# Nanobody swaps against a DUF5615 domain-containing protein

The target is a bacterial DUF5615 domain-containing protein, or possibly one domain of it: MEKIKLYIDEDLSDRIAVALRSKGFNVVSAHELDMRGKADKEQLAYATKHGRVLLPRNVKHFVILQREYYEKGMSHNGIVVTDYLPLKELSRRITNFLNVRQRDEIKNSLDWLQNYK

The starting nanobody, numbered sequentially along the chain, is: QLQLQESGPGLVKPSETLSLTCTVSGGSVSTSGYAWGWIRQPPGKGLEWIGHIILIGSAFYNPSLENRVTISVDTSKNQFSLKLSSVTAADTAVYYCARGPARITGSLRLTPDYRGQGTLVTVSS

Here is the predicted structure of the unmutated complex.
């Protein structure tokens, strides 16, 4: 059983990545990498290359991108989207997601962080 | 209390279009983070996902039906609908409208958290 490695988009606070790492989770953020300002497709490609699940806020764009990947037979390691949330609630839901899901369960799928509230 | 109610004809002739409407009460079809869709159960068989909408206008259909199926939303009436064209006897089933958490998996299936009571549609001459 392999644990999820998470990649947090630049639209989310990098303080989340720091907090989750202190709890023992494998999390990096676009702010901690030279990935700020990259397009959504580039963010997904980076996460995929590095074996990571992407956590972005641009729900509409990633639903479109998910459909494109499905239609073209392209692969990724999973996407979990979120709306705006206060930092405490965001951290709680990400923790629930990481505790509930394993790497193989989210591959090529797009899920909503709302499902882990 | 969210409630879903199917309505439409119970009998449809072969080659015609099956048309059903789901009326939503106690909630809104416009609510973010949910999928609204249709499943069916042919006699003596398991549930079959037909399709669903995530974010108004983003529809996902069972590949075996996608050439014949349209799902649409009427936000002014708080309704969503199913049209299945060119029906045959194989389309006889109990049809359910449903809501589920928004999720896009490799199988593209809807996992309902609320479901209507179902309506039998018989395709017969």
């Amino acid at each position: 059983m392999e644990k999820i490695k998470l990649y947090i988009d630049e639209d989310l606070s990098d303080r989340i990545a720091v907090a989750l790492r202190s709890k023992g989770f494998n999390v990096v953020s676009a702010h901690e990498l030279d990935m700020r300002g990259k397009a959504d497709k580039e963010q997904l490609a980076y996460a995929t290359k590095h074996g990571r699940v992407l956590l972005p806020r641009n729900v509409k764009h990633f639903v479109i991108l998910q459909r494109e990947y499905y239609e073209k037979g392209m692969s990724h390691n999973g996407i979990v989207v979120t709306d705006y949330l206060p930092l405490k609630e965001l951290s709680r839901r990400i923790t629930n997601f990481l505790n509930v899901r394993q790497r193989d369960e989210i591959k090529n799928s797009l899920d909503w962080l709302q499902n882990y509230k | 209390q969210l409630q879903l109610q199917e309505s439409g004809p119970g009998l449809v002739k072969p080659s015609e279009t099956l048309s059903l409407t789901c009326t939503v009460s106690g909630g809104s079809v416009s609510t973010s983070g949910y999928a609204w869709g249709w499943i069916r159960q042919p006699p003596g068989k398991g549930l079959e996902w037909i399709g669903h909408i995530i974010l108004i206008g983003s529809a996902f259909y069972n590949p075996s039906l996608e050439n014949r199926v349209t799902i649409s939303v009427d936000t002014s009436k708080n309704q969503f609908s199913l049209k299945l064209s060119s029906v045959t006897a194989a389309d006889t089933a109990v049809y359910y409208c449903a809501r589920g958490p928004a999720r896009i998996t490799g199988s593209l299936r809807l996992t309902p958290d609320y479901r209507g009571q179902g309506t039998l549609v018989t395709v017969s001459s």

Every structure and outcome here is a prediction, with no binding measurement behind it.

Trial 1. We begin with L55→I in the binder's CDR2, which scores about level with the starting design. Neither leucine nor isoleucine keeps a steady hold on the target here, although neighbouring binder I56 gains a contact with target K60. The starting design remains the template, the best design so far and the one we edit next.

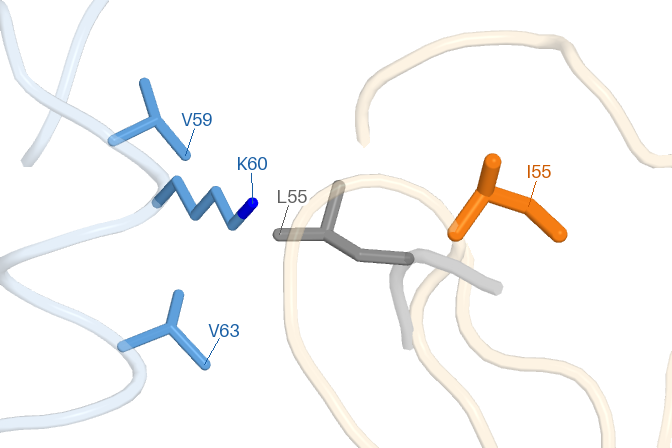
L55→I is shown with the old side chain in gray, the new one in orange, and target V59, K60 and V63 in blue. Here and below, any dashes link polar atoms that lie close in one sampled model; the text goes by what most predictions agree on, which may be fewer bonds.

Trial 2. S32→N, in CDR1, also scores on a par with the template. Serine only grazes target D83 and Q114, while asparagine makes a backbone hydrogen bond with Q114. The extra bond brings no clear benefit, and serine stays.

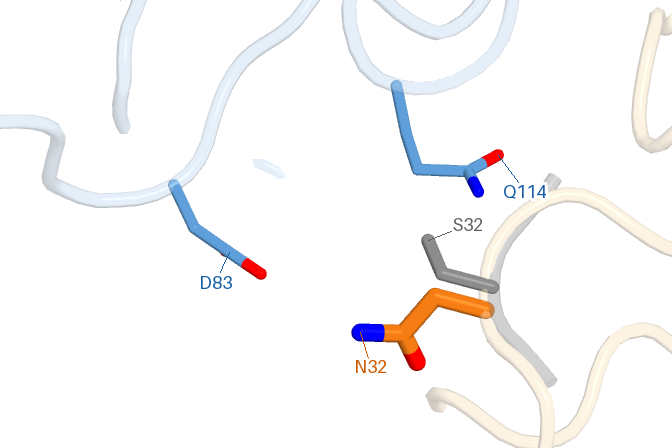
S32→N appears beside target D83 and Q114, with the old binder laid onto the new pose.

Trial 3. In CDR3, A102→F scores below the template. Alanine rests against target W112 and makes a backbone hydrogen bond with target N115. With phenylalanine the binder cannot be placed reliably, so crowding is only a guess at the cause.

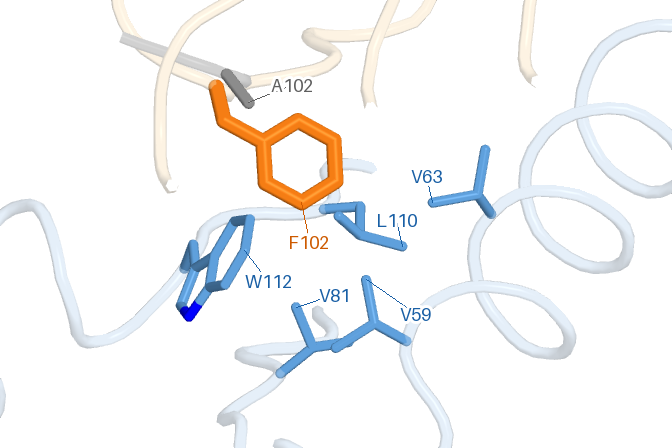
A102→F is drawn with target V59, V63, V81, L110 and W112.

Trial 4. Back in CDR2, S58→F scores above the template. Where serine merely brushes target R67, phenylalanine lies against K60, V63 and I64 on a target helix. The ring probably helps by covering a nonpolar patch, to which even lysine can contribute its hydrocarbon stem. We carry F58 forward.

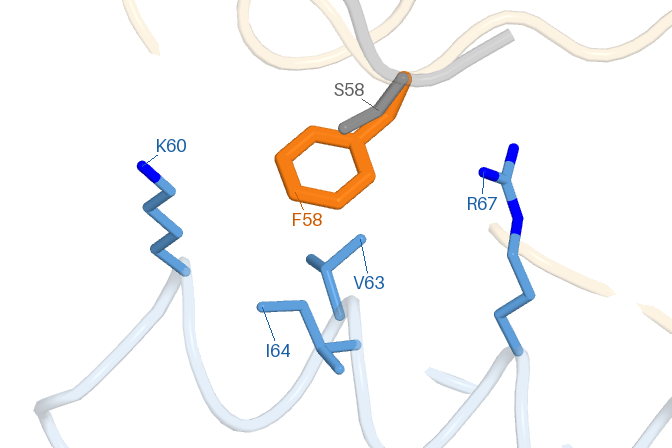
Target K60, V63, I64 and R67 accompany S58→F.

Trial 5. The CDR2 swap L55→S scores below the new template. With F58 present, binder L55 now meets target V59, V63 and W112, and serine keeps none of these contacts. Binder I54 and I56 pick up target V63, and I56 also reaches K60, but this apparently cannot replace leucine's nonpolar surface.

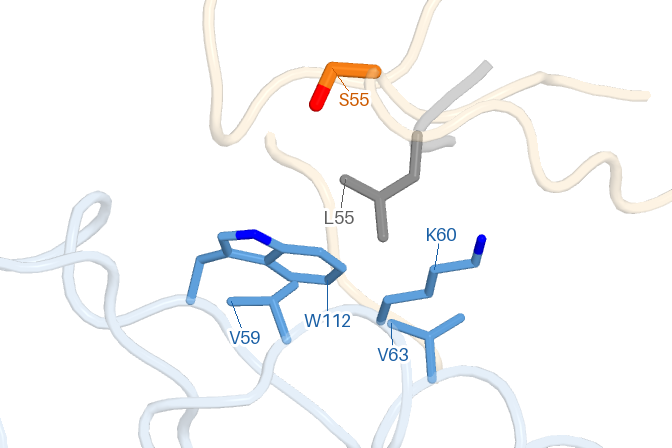
L55→S is seen with target V59, K60, V63 and W112.

Trial 6. With A102→E in CDR3, the design scores far below the template. Glutamate still touches target W112, but the backbone hydrogen bond switches from target N115 to W112, and the pose shifts. Binder S32 loses a hydrogen bond to target D83, and binder R103 comes away from N115. A longer, charged side chain seems hard to fit without disturbing its neighbours.

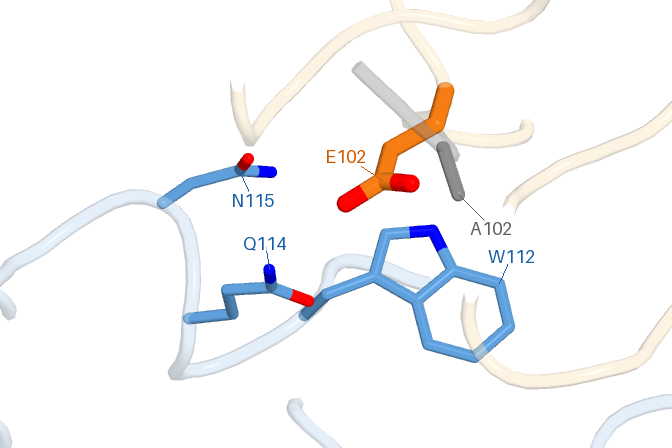
A102→E is shown alongside target W112, Q114 and N115.

Trial 7. Further along CDR3, G106→R scores above the template. Glycine has no lasting contact, whereas arginine leans on N108 in a target loop, and binder I104 gains a backbone hydrogen bond with target Q66. No salt bridge appears, so the gain may come from reach and a better seated CDR3. R106 joins the template.

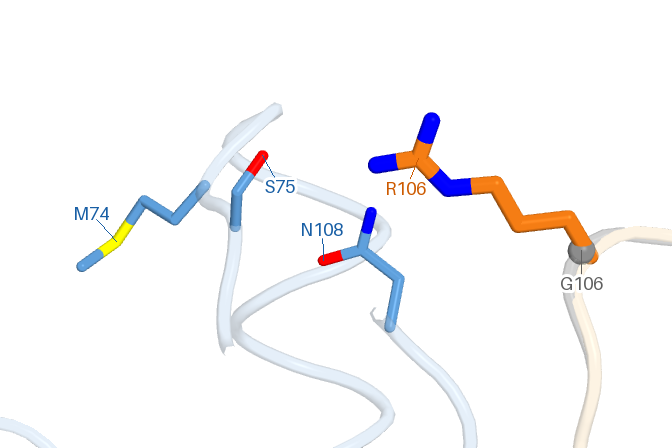
G106→R appears with target M74, S75 and N108.

Trial 8. L55→D, in CDR2, scores below the template. Leucine here contacts target V59 and W112; aspartate keeps W112 and even hydrogen bonds to it, but loses V59. One hydrogen bond probably does not repay the cost of bringing a charge into nonpolar surroundings.

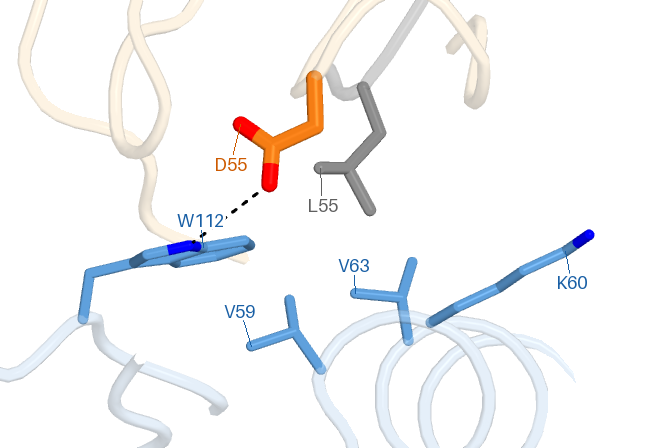
L55→D is drawn with target V59, K60, V63 and W112.

Trial 9. At the same position, L55→F scores below the template too. The ring trades leucine's partners, target V59 and W112, for K60 and V63. Being hydrophobic is apparently not enough, and shape seems to matter as well.

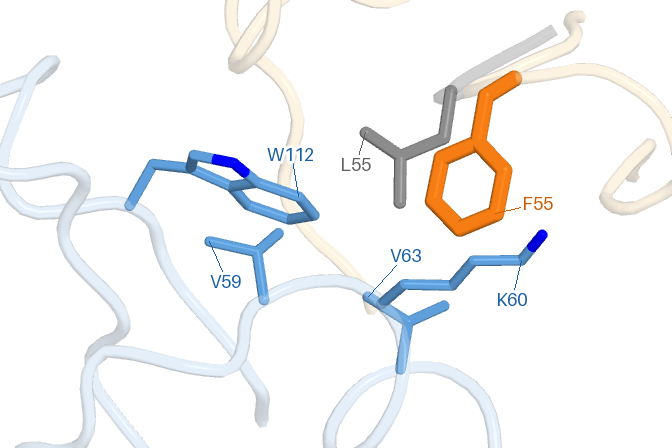
Target V59, K60, V63 and W112 are shown around L55→F.

Trial 10. The CDR3 swap I104→N scores far below the template. Isoleucine nestles among target V63, Q66, L110 and W112, with a backbone hydrogen bond to Q66 and a backbone-to-backbone one with L110. The asparagine design yields no trustworthy pose to inspect. We can only infer that a polar amide is a poor substitute for this hydrophobic anchor.

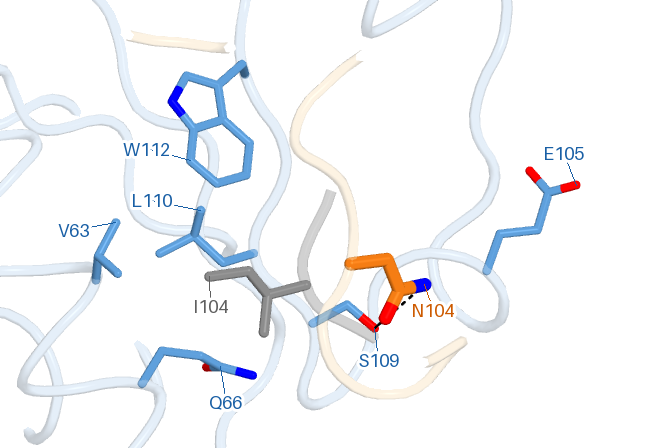
I104→N is shown with target residues including V63, Q66, L110 and W112.

Trial 11. Next door, R103→S scores far below the template. Arginine forms a salt bridge with target D111 and lies along D111 and N115, while serine only skims target L110, D111 and W112. The long, charged side chain seems worth having even though it sits near the like charge of target R101.

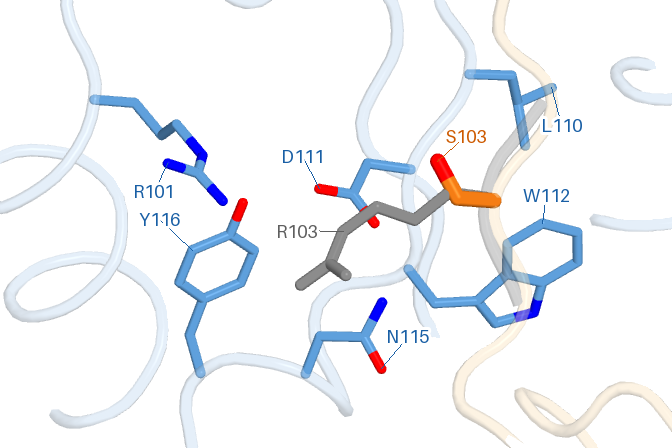
R103→S appears with target residues including R101, D111, W112 and N115.

Trial 12. In CDR1, S32→H scores below the template. Serine at this stage hydrogen bonds to target D83, whereas histidine makes only glancing contact with D83 and Q114. Binder Y34 gains a hydrogen bond to target Q114, which apparently does not compensate.

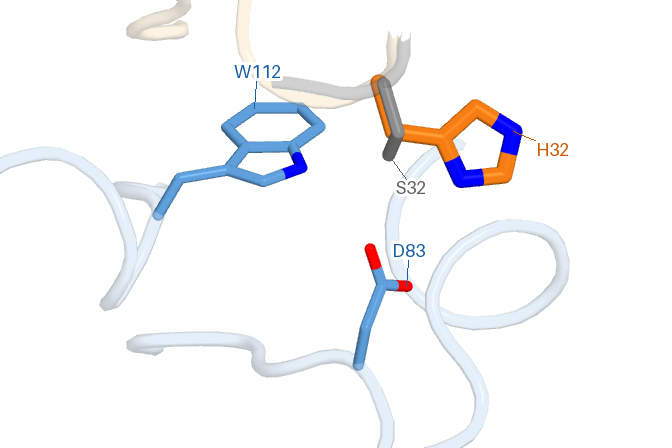
S32→H is seen beside target D83 and W112.

Trial 13. With F60→Q in CDR2, the design scores below the template. Phenylalanine only just reaches target R67, and glutamine holds no steady contact. Meanwhile binder F58 loses target I64, and binder A59 loses its backbone hydrogen bond with R67. The ring may therefore matter mainly for positioning its neighbours.

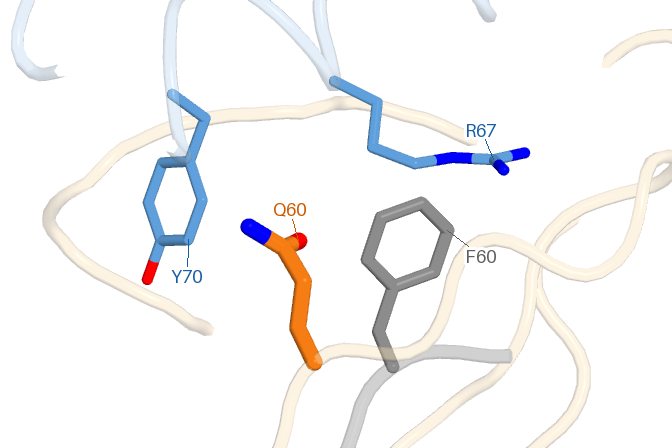
F60→Q is drawn with target R67 and Y70.

Trial 14. A102→F returns in CDR3, now alongside F58 and R106, and scores below the template. The residue keeps alanine's contacts with target W112 and N115 and adds V59, V63 and L110. However, binder I54 and L55 both lose W112, and binder S32 loses its hydrogen bond to target D83. The ring seems to win its contacts at the expense of other residues.

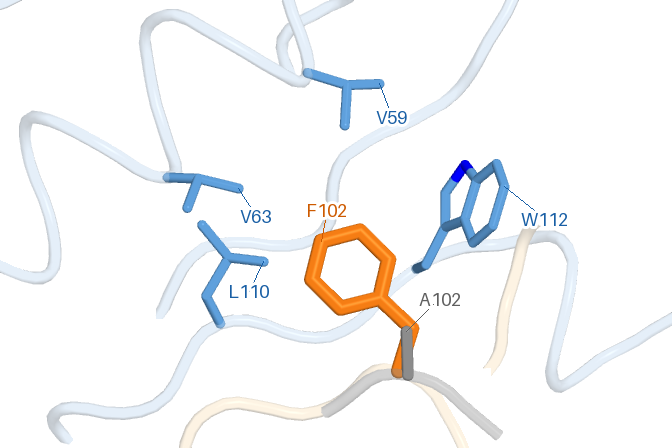
A102→F is shown with target V59, V63, L110 and W112.

Trial 15. A102→I, at the same site, scores far below the template. Like alanine, isoleucine touches target W112 and keeps the backbone bond with N115, and binder G33 gains a backbone hydrogen bond with target Q114. Yet binder I54 and I104 both part from W112. The branched side chain may be wedging them away from the tryptophan.

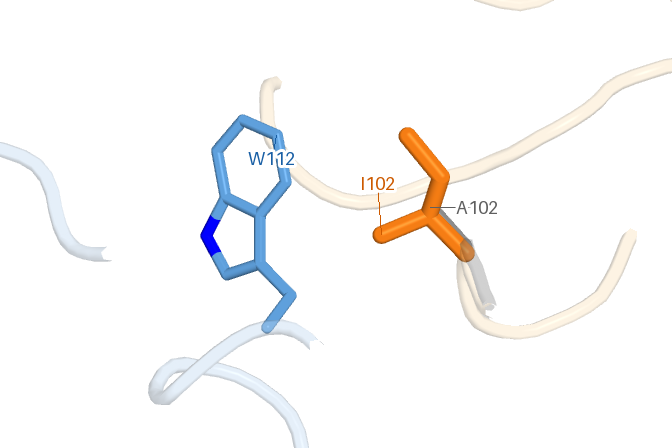
A102→I appears next to target W112.

Trial 16. The CDR1 swap G33→L scores below the template. Glycine lightly touches target W112, Q114 and N115, while leucine settles against Q114. Binder R106 gains a hydrogen bond to the backbone of target D104, but binder I104 loses its backbone bond with target Q66. Bulk here may unsettle CDR3, though the contacts give no clear verdict.

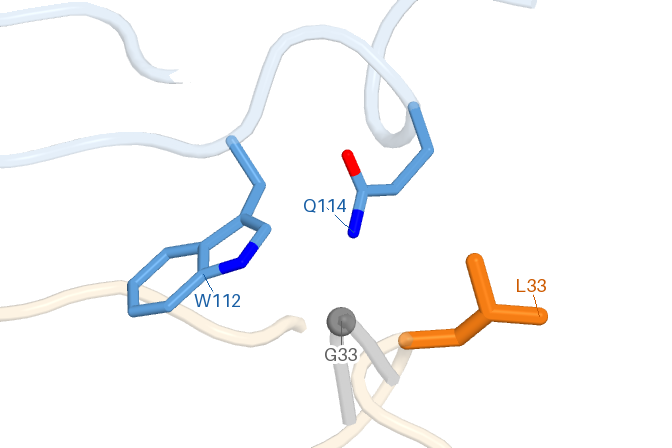
G33→L is drawn with target W112 and Q114.

Trial 17. In CDR2, G57→E scores above the template. Glycine has no stable partner, whereas glutamate forms a salt bridge with target K60. The likely benefit is that this lysine is now met in two ways, by an opposite charge and by the ring of binder F58. E57 is carried forward.

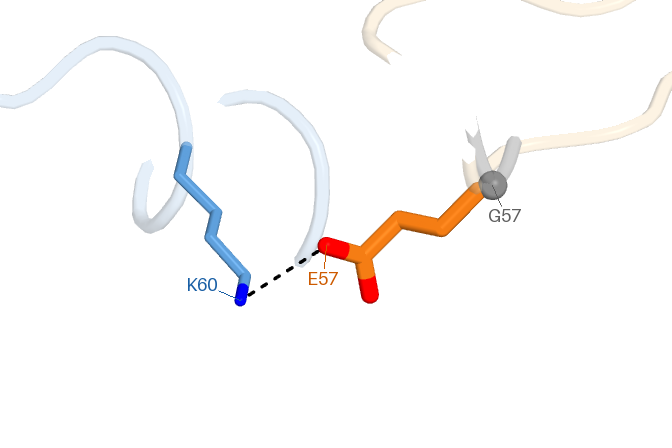
G57→E is seen with target K60.

Trial 18. One residue along, F58→L scores far below the template. Phenylalanine spans target K60, V63 and I64, but leucine reaches only V63. The smaller side chain is presumably too narrow to cover this face of the helix, so F58 stays.

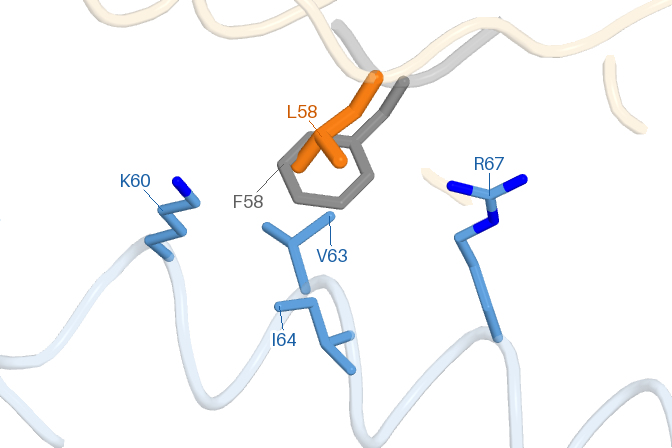
F58→L is shown with target K60, V63, I64 and R67.

The best design overall combines S58→F, G106→R and G57→E. It scores far above the starting nanobody, and its interface is predicted with confidence.

Its sequence is: QLQLQESGPGLVKPSETLSLTCTVSGGSVSTSGYAWGWIRQPPGKGLEWIGHIILIEFAFYNPSLENRVTISVDTSKNQFSLKLSSVTAADTAVYYCARGPARITRSLRLTPDYRGQGTLVTVSS

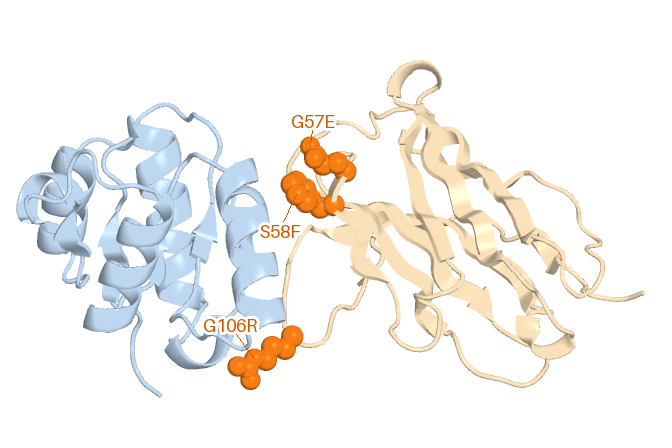
The whole final complex shows the target in pale blue and the binder in pale orange, with side chains that differ from the start as orange spheres.

So what does this target want from a binder? In CDR3, the predictions favor a small alanine at 102 against target W112, an arginine at 103 paired with target D111, and a hydrophobic isoleucine at 104 among target V63, Q66, L110 and W112. An arginine at 106 extends the interface to target N108.

In CDR2, they favor an acidic side chain at 57 for target K60 and a broad aromatic ring at 58 across target K60, V63 and I64. Binder position 55 suits an aliphatic residue of leucine's size, although its contacts vary between templates. Binder I54 rests on target W112, while binder F60 and the A59 backbone bond engage target R67. In CDR1, the small S32 and G33 suffice, with S32 hydrogen bonding to target W112 in the final model.

The predictions argue against enlarging binder positions 102 or 33, putting histidine at 32, shortening 103 or 58, and placing polar residues at 55, 60 or 104. They favor adding contacts where a small residue does little, provided the existing ones around target W112 and along the nearby helix stay in place.